# Side-chain swaps in a minibinder against a Pvc16 N-terminal domain protein

The target was a Pvc16 N-terminal domain-containing protein from Acetobacteraceae, and the binder was a 65-residue helical miniprotein.

Target sequence: MPIAAASAALVRHLQDSLEQAGALQDMAVEAMTLSQARTNPGHGIALVLWRIQPEESTGDTSPLRTASRGDPPDGVGLRLRYLLTVRGHDSEAEQEMLGHCMAALERNPVIEQTGAPGEIDAEALVVTLEHIPDETYLQLLEACGDPPPLLLPYMVHSLRLRPGPG

Starting design: SADAYEVLLDRLRRYYPGRSDREVRAAFIVFTELFLEENGISPNRPLTDDEVDRIFDYIKRRFPR

Co-folded model of the target and the binder:
């Protein structure tokens, strides 16, 4: 299942990037659902997958895909939308850690997914900070609990979901 | 057709010698698509020389060396 692997790769990537910068500060990075985010009272950095969106296929005539000259991608392309949030002892620590997370992902936007052992063809993923409409942001705040945390919306691109048993 | 895209990718490979080829190709695909979307440019036609330069500069801002 590439979706769970993509989430694990993003978690590992963010944690490694923060450690490399010396910014992790005794916090764990965890993937969770919206429901888990609402009910989880612990401290840490959360990546909440809240939307899975298929990309439109451009077909085999796309010059961009032709120029990349790798094996042609097969299967369905997905965009995964995450909320990054921090729960800590006070708002200053939370805001500081959010800043470190933003800087880490800006510095290292490509996730070289290693995947399971022996999976040589795993595609690299790209993570970008996105802008979402204010109305959507407010709805996500409400879904994430009370008091609502600050949320940073991120998208992971280029995940390929291959059909068939493999 | 794909000549301008190949030129762009080759320039990116030279600009990012410390990044793996997989990393550079992933950045090329994703950030080029984002640029095309943001600027209303069809992905199904060749790039102009100006567009190659603009995309190269865009990628430099989004993907550090």

The site on the target combined strands bearing Val110, Val126, Thr128 and His157 with a short helix containing Pro63, Leu64 and Ala67. Charged residues, including Arg69, Asp74, Arg79 and Glu112, lay around them.

All structures and binding effects were computed, and experiments might show otherwise. Each candidate was built from, and compared with, the best design so far, called the incumbent.

## R45Y+P64S

Binder Arg45 had no lasting target contact, while binder Pro64 rested against target Arg107 and Pro109. The candidate underperformed in silico. Tyr45 also stayed clear of the target, and Ser64 hydrogen-bonded to the backbone of target Arg107, possibly a poor exchange for proline's rigidity and nonpolar contact.

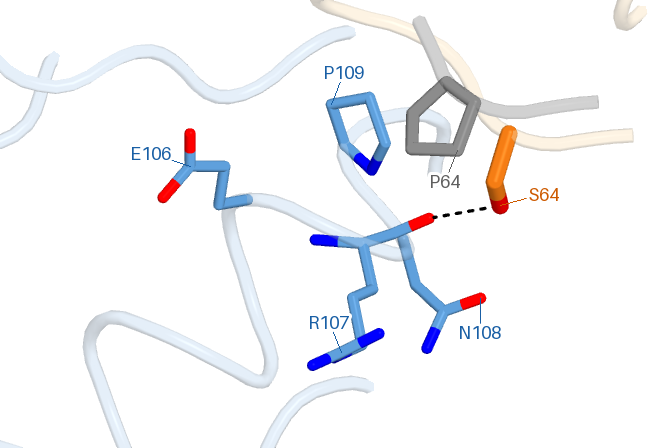
P64S near target Arg107 and Pro109, with the old side chain gray, the new one orange and target residues blue. The close-ups each come from a single predicted structure, whose polar contacts are dashed; the text counts only contacts that most of the models share.

## R22D+V30L

In the binder's second helix, Arg22 hydrogen-bonded to the backbone of target Ile120 and Ala122 and touched Ala124, while Val30 met target Val126 and His157. The candidate was predicted to bind far more weakly. Asp22 lost those bonds and contacted target Leu161, and Leu30 additionally reached target Thr128. A carboxylate near nonpolar surface and target Glu112 may have been costly, as may the bulkier leucine.

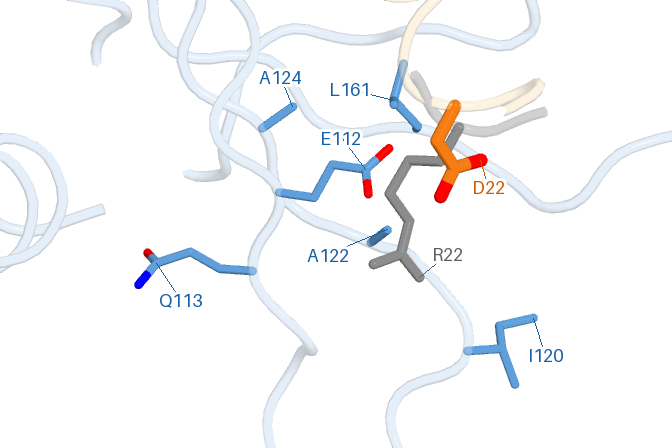
R22D among target Glu112, Ile120, Ala122, Ala124 and Leu161.

## S20T+P46D

Both positions lay in binder loops, where Ser20 hydrogen-bonded to target Glu112 and Pro46 made no steady contact. The pair was predicted to be beneficial and was carried forward. Thr20 kept the bond, Asp46 grazed target Pro63, and binder Arg19 gained a bond to the backbone of target Arg107. Threonine's branching may have steadied its loop, although neither swap was tested alone.

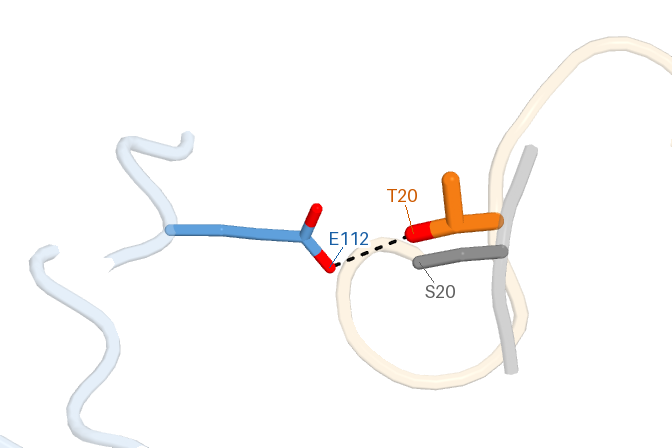
S20T beside target Glu112.

## R22I+N44Y

Binder Arg22 now lay against target Ala122, and binder loop residue Asn44 brushed target Pro63. This candidate outperformed the incumbent in silico and replaced it. Ile22 settled against target Glu112, Ala122 and Leu161, while Tyr44 lightly touched target Thr58 and Pro63. A compact hydrophobic side chain plausibly suited the alanine and leucine surface, though tyrosine may have contributed.

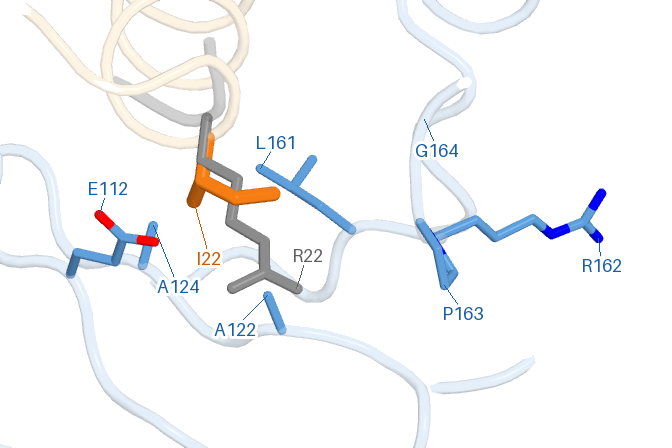
R22I with target Glu112, Ala122, Ala124 and Leu161.

## A27R+L34K

On the binder's second helix, Ala27 skimmed target Val110 and Leu34 leaned on target Thr128. Predicted binding became much weaker. Arg27 only grazed target Arg107, Pro109 and Val110, while Lys34 left Thr128 for a faint contact with target Leu129. Neither positive charge found a salt bridge, so both were probably ill suited to this largely uncharged surface.

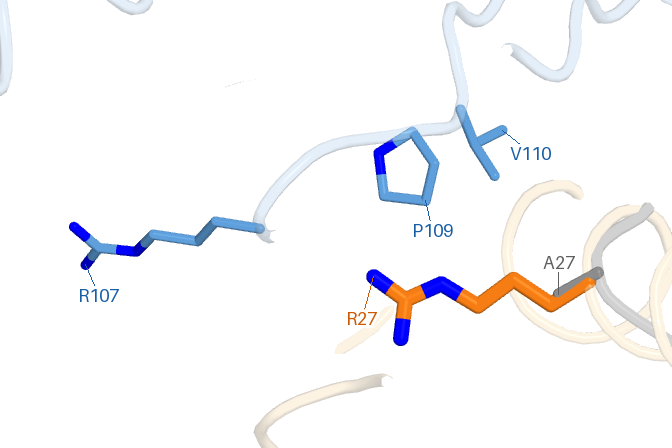
A27R near target Arg107, Pro109 and Val110.

## A2S+E33I

Binder Ala2 had no persistent contact. Binder Glu33 touched target Leu64 and formed a salt bridge with target Arg65, but also sat near the like-charged target Glu55. The candidate was predicted to bind more tightly and became the incumbent. Ser2 stayed free, Ile33 lay against target Thr58 and Leu64, and binder Arg25 gained a salt bridge with target Asp74. Relief of repulsion and added nonpolar contact may have outweighed the lost bridge.

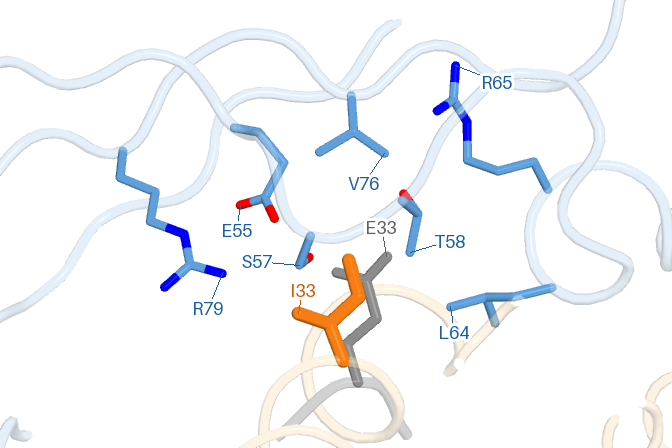
E33I among target Glu55, Thr58, Leu64 and Arg65.

## E23N+F28N

Binder Glu23 lay against target Val110 and Glu112, despite sharing the latter's charge, and binder Phe28 covered target Leu64 and Ala67. The swaps were predicted to be strongly deleterious, and the binder could not be placed reliably. Removing an aromatic ring from a hydrophobic patch was a plausible cause, but the swap at 23 could also have mattered.

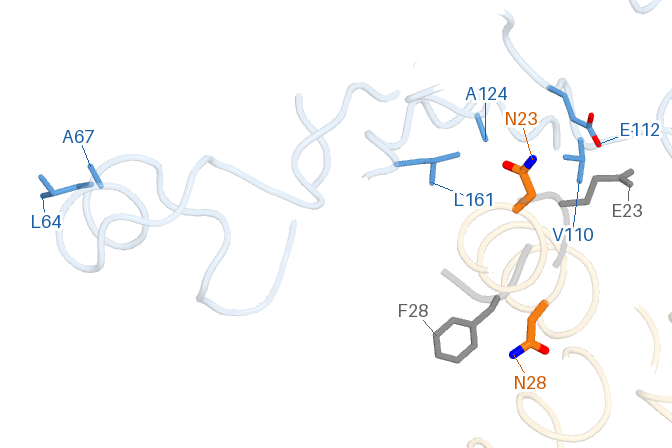
E23N and F28N with target Leu64, Ala67, Val110 and Glu112.

## A26M+E37P

Binder Ala26 lightly touched target Val110, Ala124, Val126, Leu159 and Leu161. Binder Glu37 met target Ser57, near Glu55, and formed a salt bridge with target Arg79. The candidate underperformed badly in silico, with no trustworthy binding arrangement. Methionine may have overfilled a tight space, while proline removed the bridging charge and could have distorted the helix.

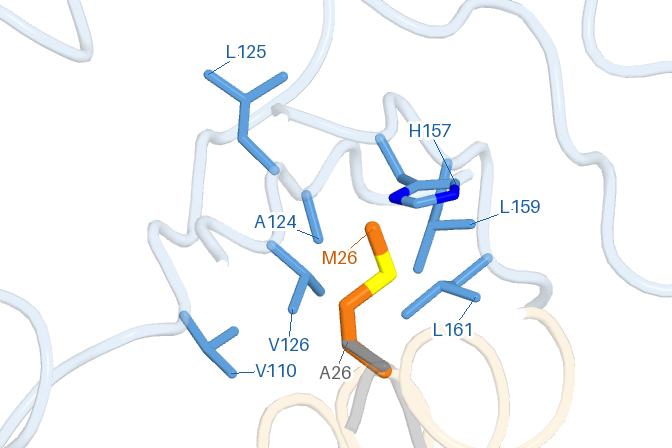
A26M laid onto the incumbent's pose, near target Val110, Val126, Leu159 and Leu161.

## Y5R+R25Q

Tyr5, in the binder's first helix, rested on target Pro63 and Leu64. Binder Arg25 touched target Ser68, paired with Asp74 and hydrogen-bonded to the backbone of Arg162. Far weaker binding was predicted, and the complex was too uncertain to assign contacts. Arg5 presumably suited the nonpolar patch poorly, and neutral Gln25 could not form the salt bridge.

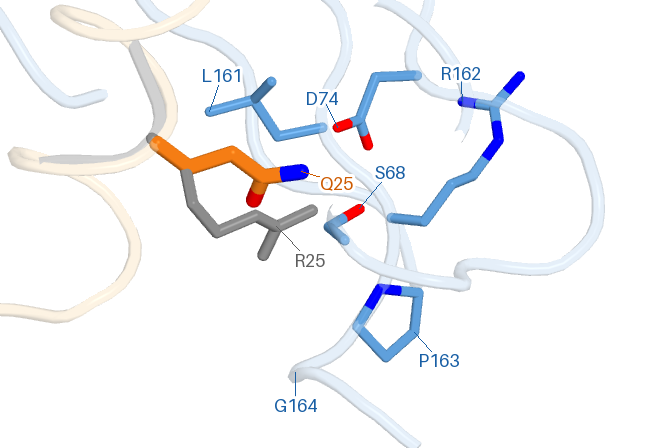
R25Q laid onto the incumbent's pose, with target Ser68, Asp74 and Arg162.

## R13M+R25L

Binder Arg13, in the first helix, had no stable target contact, unlike binder Arg25 with its bonds to target Asp74 and Arg162. The predicted effect was severely deleterious, and no dependable pose emerged. Leucine could supply neither polar interaction, making position 25 the likelier cause.

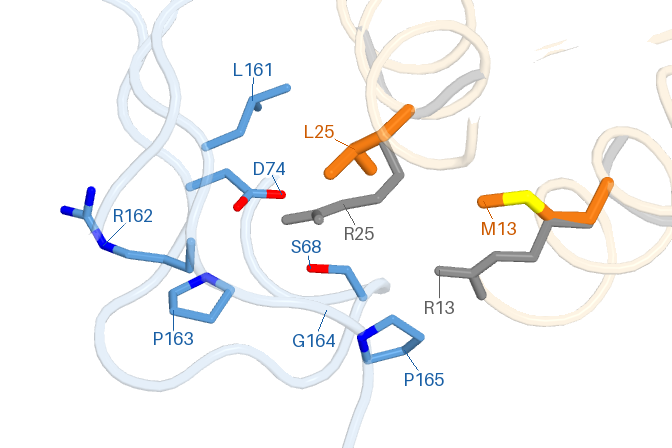
R25L and R13M laid onto the incumbent's pose, near target Ser68, Asp74 and Arg162.

## A26D+I33L

Binder Ala26 faced the target's nonpolar strand residues, and binder Ile33 contacted target Thr58 and Leu64. In silico, the candidate fell far below the incumbent and lacked a credible placement. Burying aspartate among valines and leucines seemed more damaging than exchanging isoleucine for its isomer, although the effects were not separated.

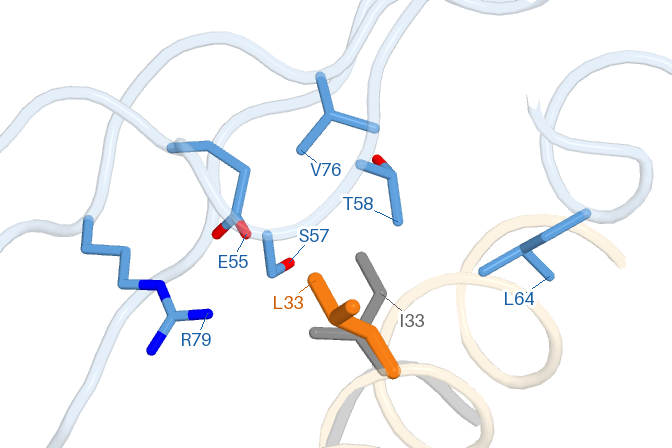
I33L laid onto the incumbent's pose, near target Thr58, Leu64 and Val76.

## E6M+I22F

Glu6, in the binder's first helix, touched target Ala67 and formed a salt bridge with Arg69, while binder Ile22 met target Glu112, Ala122 and Leu161. The pair was predicted to be neutral, so the incumbent stayed. The pose shifted: Met6 met target Thr66, and Phe22 extended to target Val110, Ala124, Arg162 and Pro163. Its wider coverage may have been offset by the lost salt bridge and the lost hydrogen bonds of binder Arg19 and Thr20.

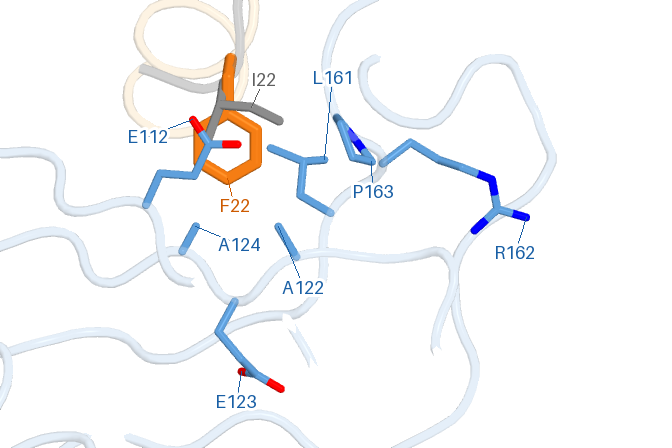
I22F with target Glu112, Ala122, Ala124, Leu161 and Pro163.

## E6M+E37T

Binder Glu6 and Glu37 formed salt bridges with target Arg69 and Arg79, respectively. The candidate was predicted to bind more weakly. Met6 only brushed target Thr66, Thr37 made no lasting contact, and binder Arg25 parted from target Asp74. The combined loss of charge pairing probably accounted for the decline.

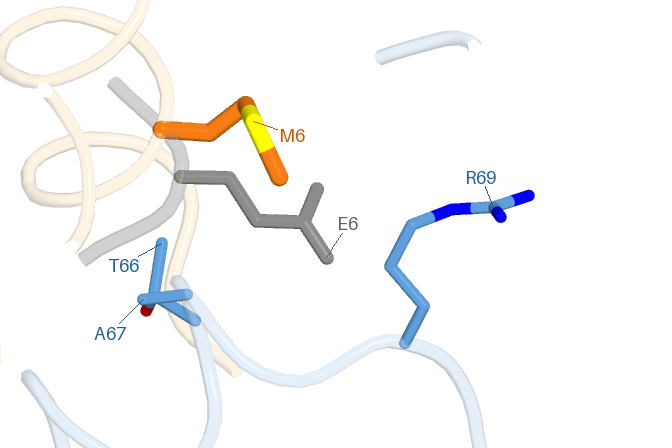
E6M near target Thr66, Ala67 and Arg69.

## R25V+F63V

Binder Arg25 paired with target Asp74, and Phe63, in the binder's terminal loop, lay over target Pro109 and Val110. The swaps were strongly deleterious in the prediction, leaving the binder's position uncertain. Valine probably lacked both the charge used at 25 and the reach used at 63.

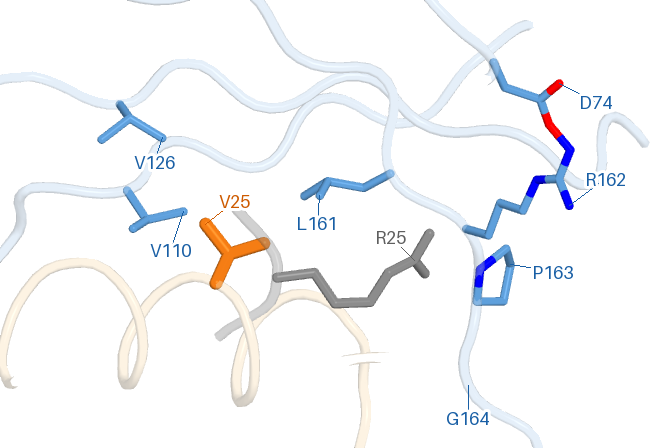
R25V laid onto the incumbent's pose, near target Asp74, Leu161 and Arg162.

## E23N+L34F

Binder Glu23 touched target Val110 and Glu112, while binder Leu34 met target Thr128 and His157. The candidate underperformed by a wide margin in silico. Asn23 hydrogen-bonded to target Glu112 and Phe34 kept leucine's partners, but binder Arg25 lost target Asp74 and binder Arg19 lost target Asn108. The local contacts did not explain so large a drop.

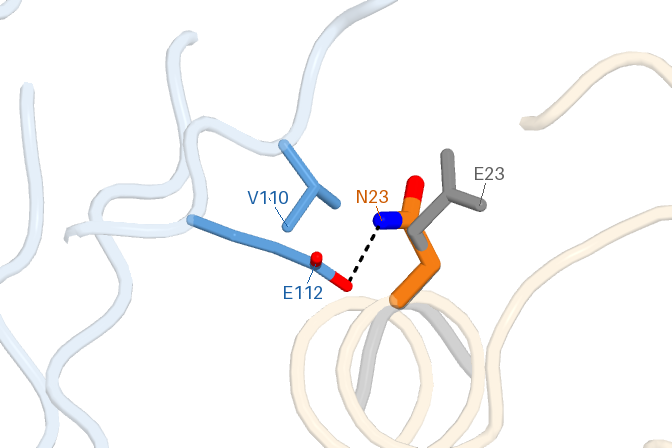
E23N beside target Val110 and Glu112.

## E23D+L34F

Here binder Glu23, beside target Val110 and Glu112, was shortened with its charge intact, and binder Leu34, on target Thr128 and His157, was again enlarged. Predicted binding was much weaker. Asp23 still touched Val110 near the like-charged Glu112, and Phe34 retained leucine's contacts, but the bridge to target Asp74 disappeared again. The shared phenylalanine may have nudged the helix, or position 23 may have needed glutamate's length.

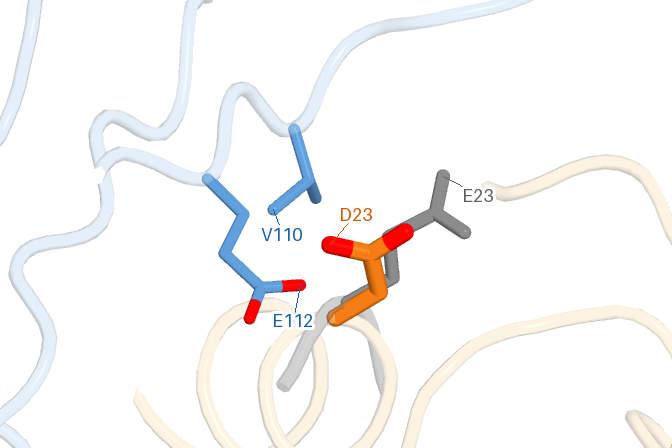
E23D beside target Val110 and Glu112.

## E6R+E23K

These swaps reversed the charges of binder Glu6, paired with target Arg69, and binder Glu23, close to target Glu112. They were predicted to be highly deleterious, and no reliable complex resulted. Arg6 would be expected to repel Arg69, and any attraction between Lys23 and Glu112 apparently did not compensate.

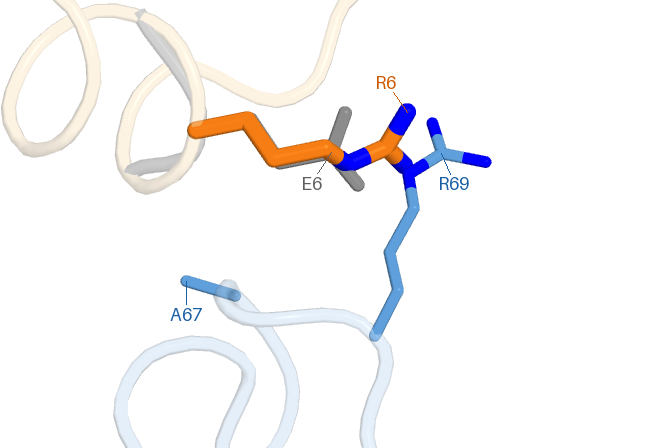
E6R laid onto the incumbent's pose, with target Ala67 and Arg69.

## I22M+R62D

Binder Ile22 sat against target Glu112, Ala122 and Leu161, and Arg62, in the binder's third helix, grazed target Glu106. The candidate underperformed markedly in silico and could not be positioned with confidence. Asp62 may have repelled Glu106, or flexible methionine may have fitted less snugly than isoleucine.

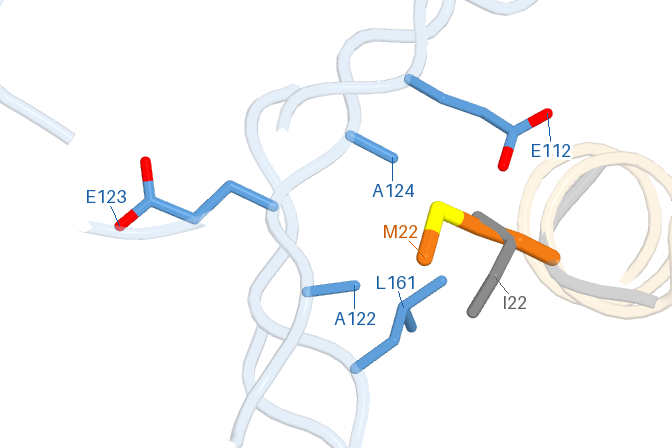
I22M laid onto the incumbent's pose, near target Glu112, Ala122 and Leu161.

## The final design

The best design overall carried S20T+P46D, R22I+N44Y and A2S+E33I. It far outperformed the starting design in silico, and its interface was predicted with confidence. In this model, binder Tyr44 lay along target Thr58, Gly59 and Ser62, hydrogen-bonding to the Gly59 backbone.

Final sequence: SSDAYEVLLDRLRRYYPGRTDIEVRAAFIVFTILFLEENGISPYRDLTDDEVDRIFDYIKRRFPR

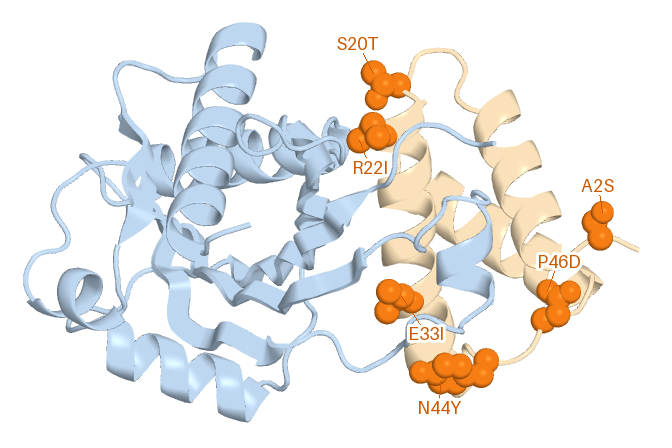
The final complex, with the target pale blue, the binder pale orange and side chains differing from the start as orange spheres.

## What the predictions favored at this site

Because swaps came in pairs, preferences at single positions remained inferences. The predictions favored a largely nonpolar second helix, with binder Val30, Phe31 and Leu34 on the strands around target Val126, Thr128 and His157, a small alanine at 26, and isoleucine or possibly phenylalanine at 22. Binder Tyr5, Phe28 and Ile33 covered the patch around target Leu64, while Phe63 and Pro64 covered the stretch from target Glu106 to Val110.

Around this core, the models favored binder Arg25, Glu6 and Glu37 opposite target Asp74, Arg69 and Arg79, and a hydroxyl at binder position 20 for target Glu112. Binder Glu23 was best retained despite its like-charged neighbor, since every candidate replacing it was predicted to bind far more weakly.

The predictions argued against new charges at binder positions 26, 27 and 34, aspartate at 22 or 62, added bulk at 26, 30 or 34, and proline at 37. They also disfavored giving up the aromatic rings at 5, 28 and 63, the arginine at 25 or the acidic side chain at 37.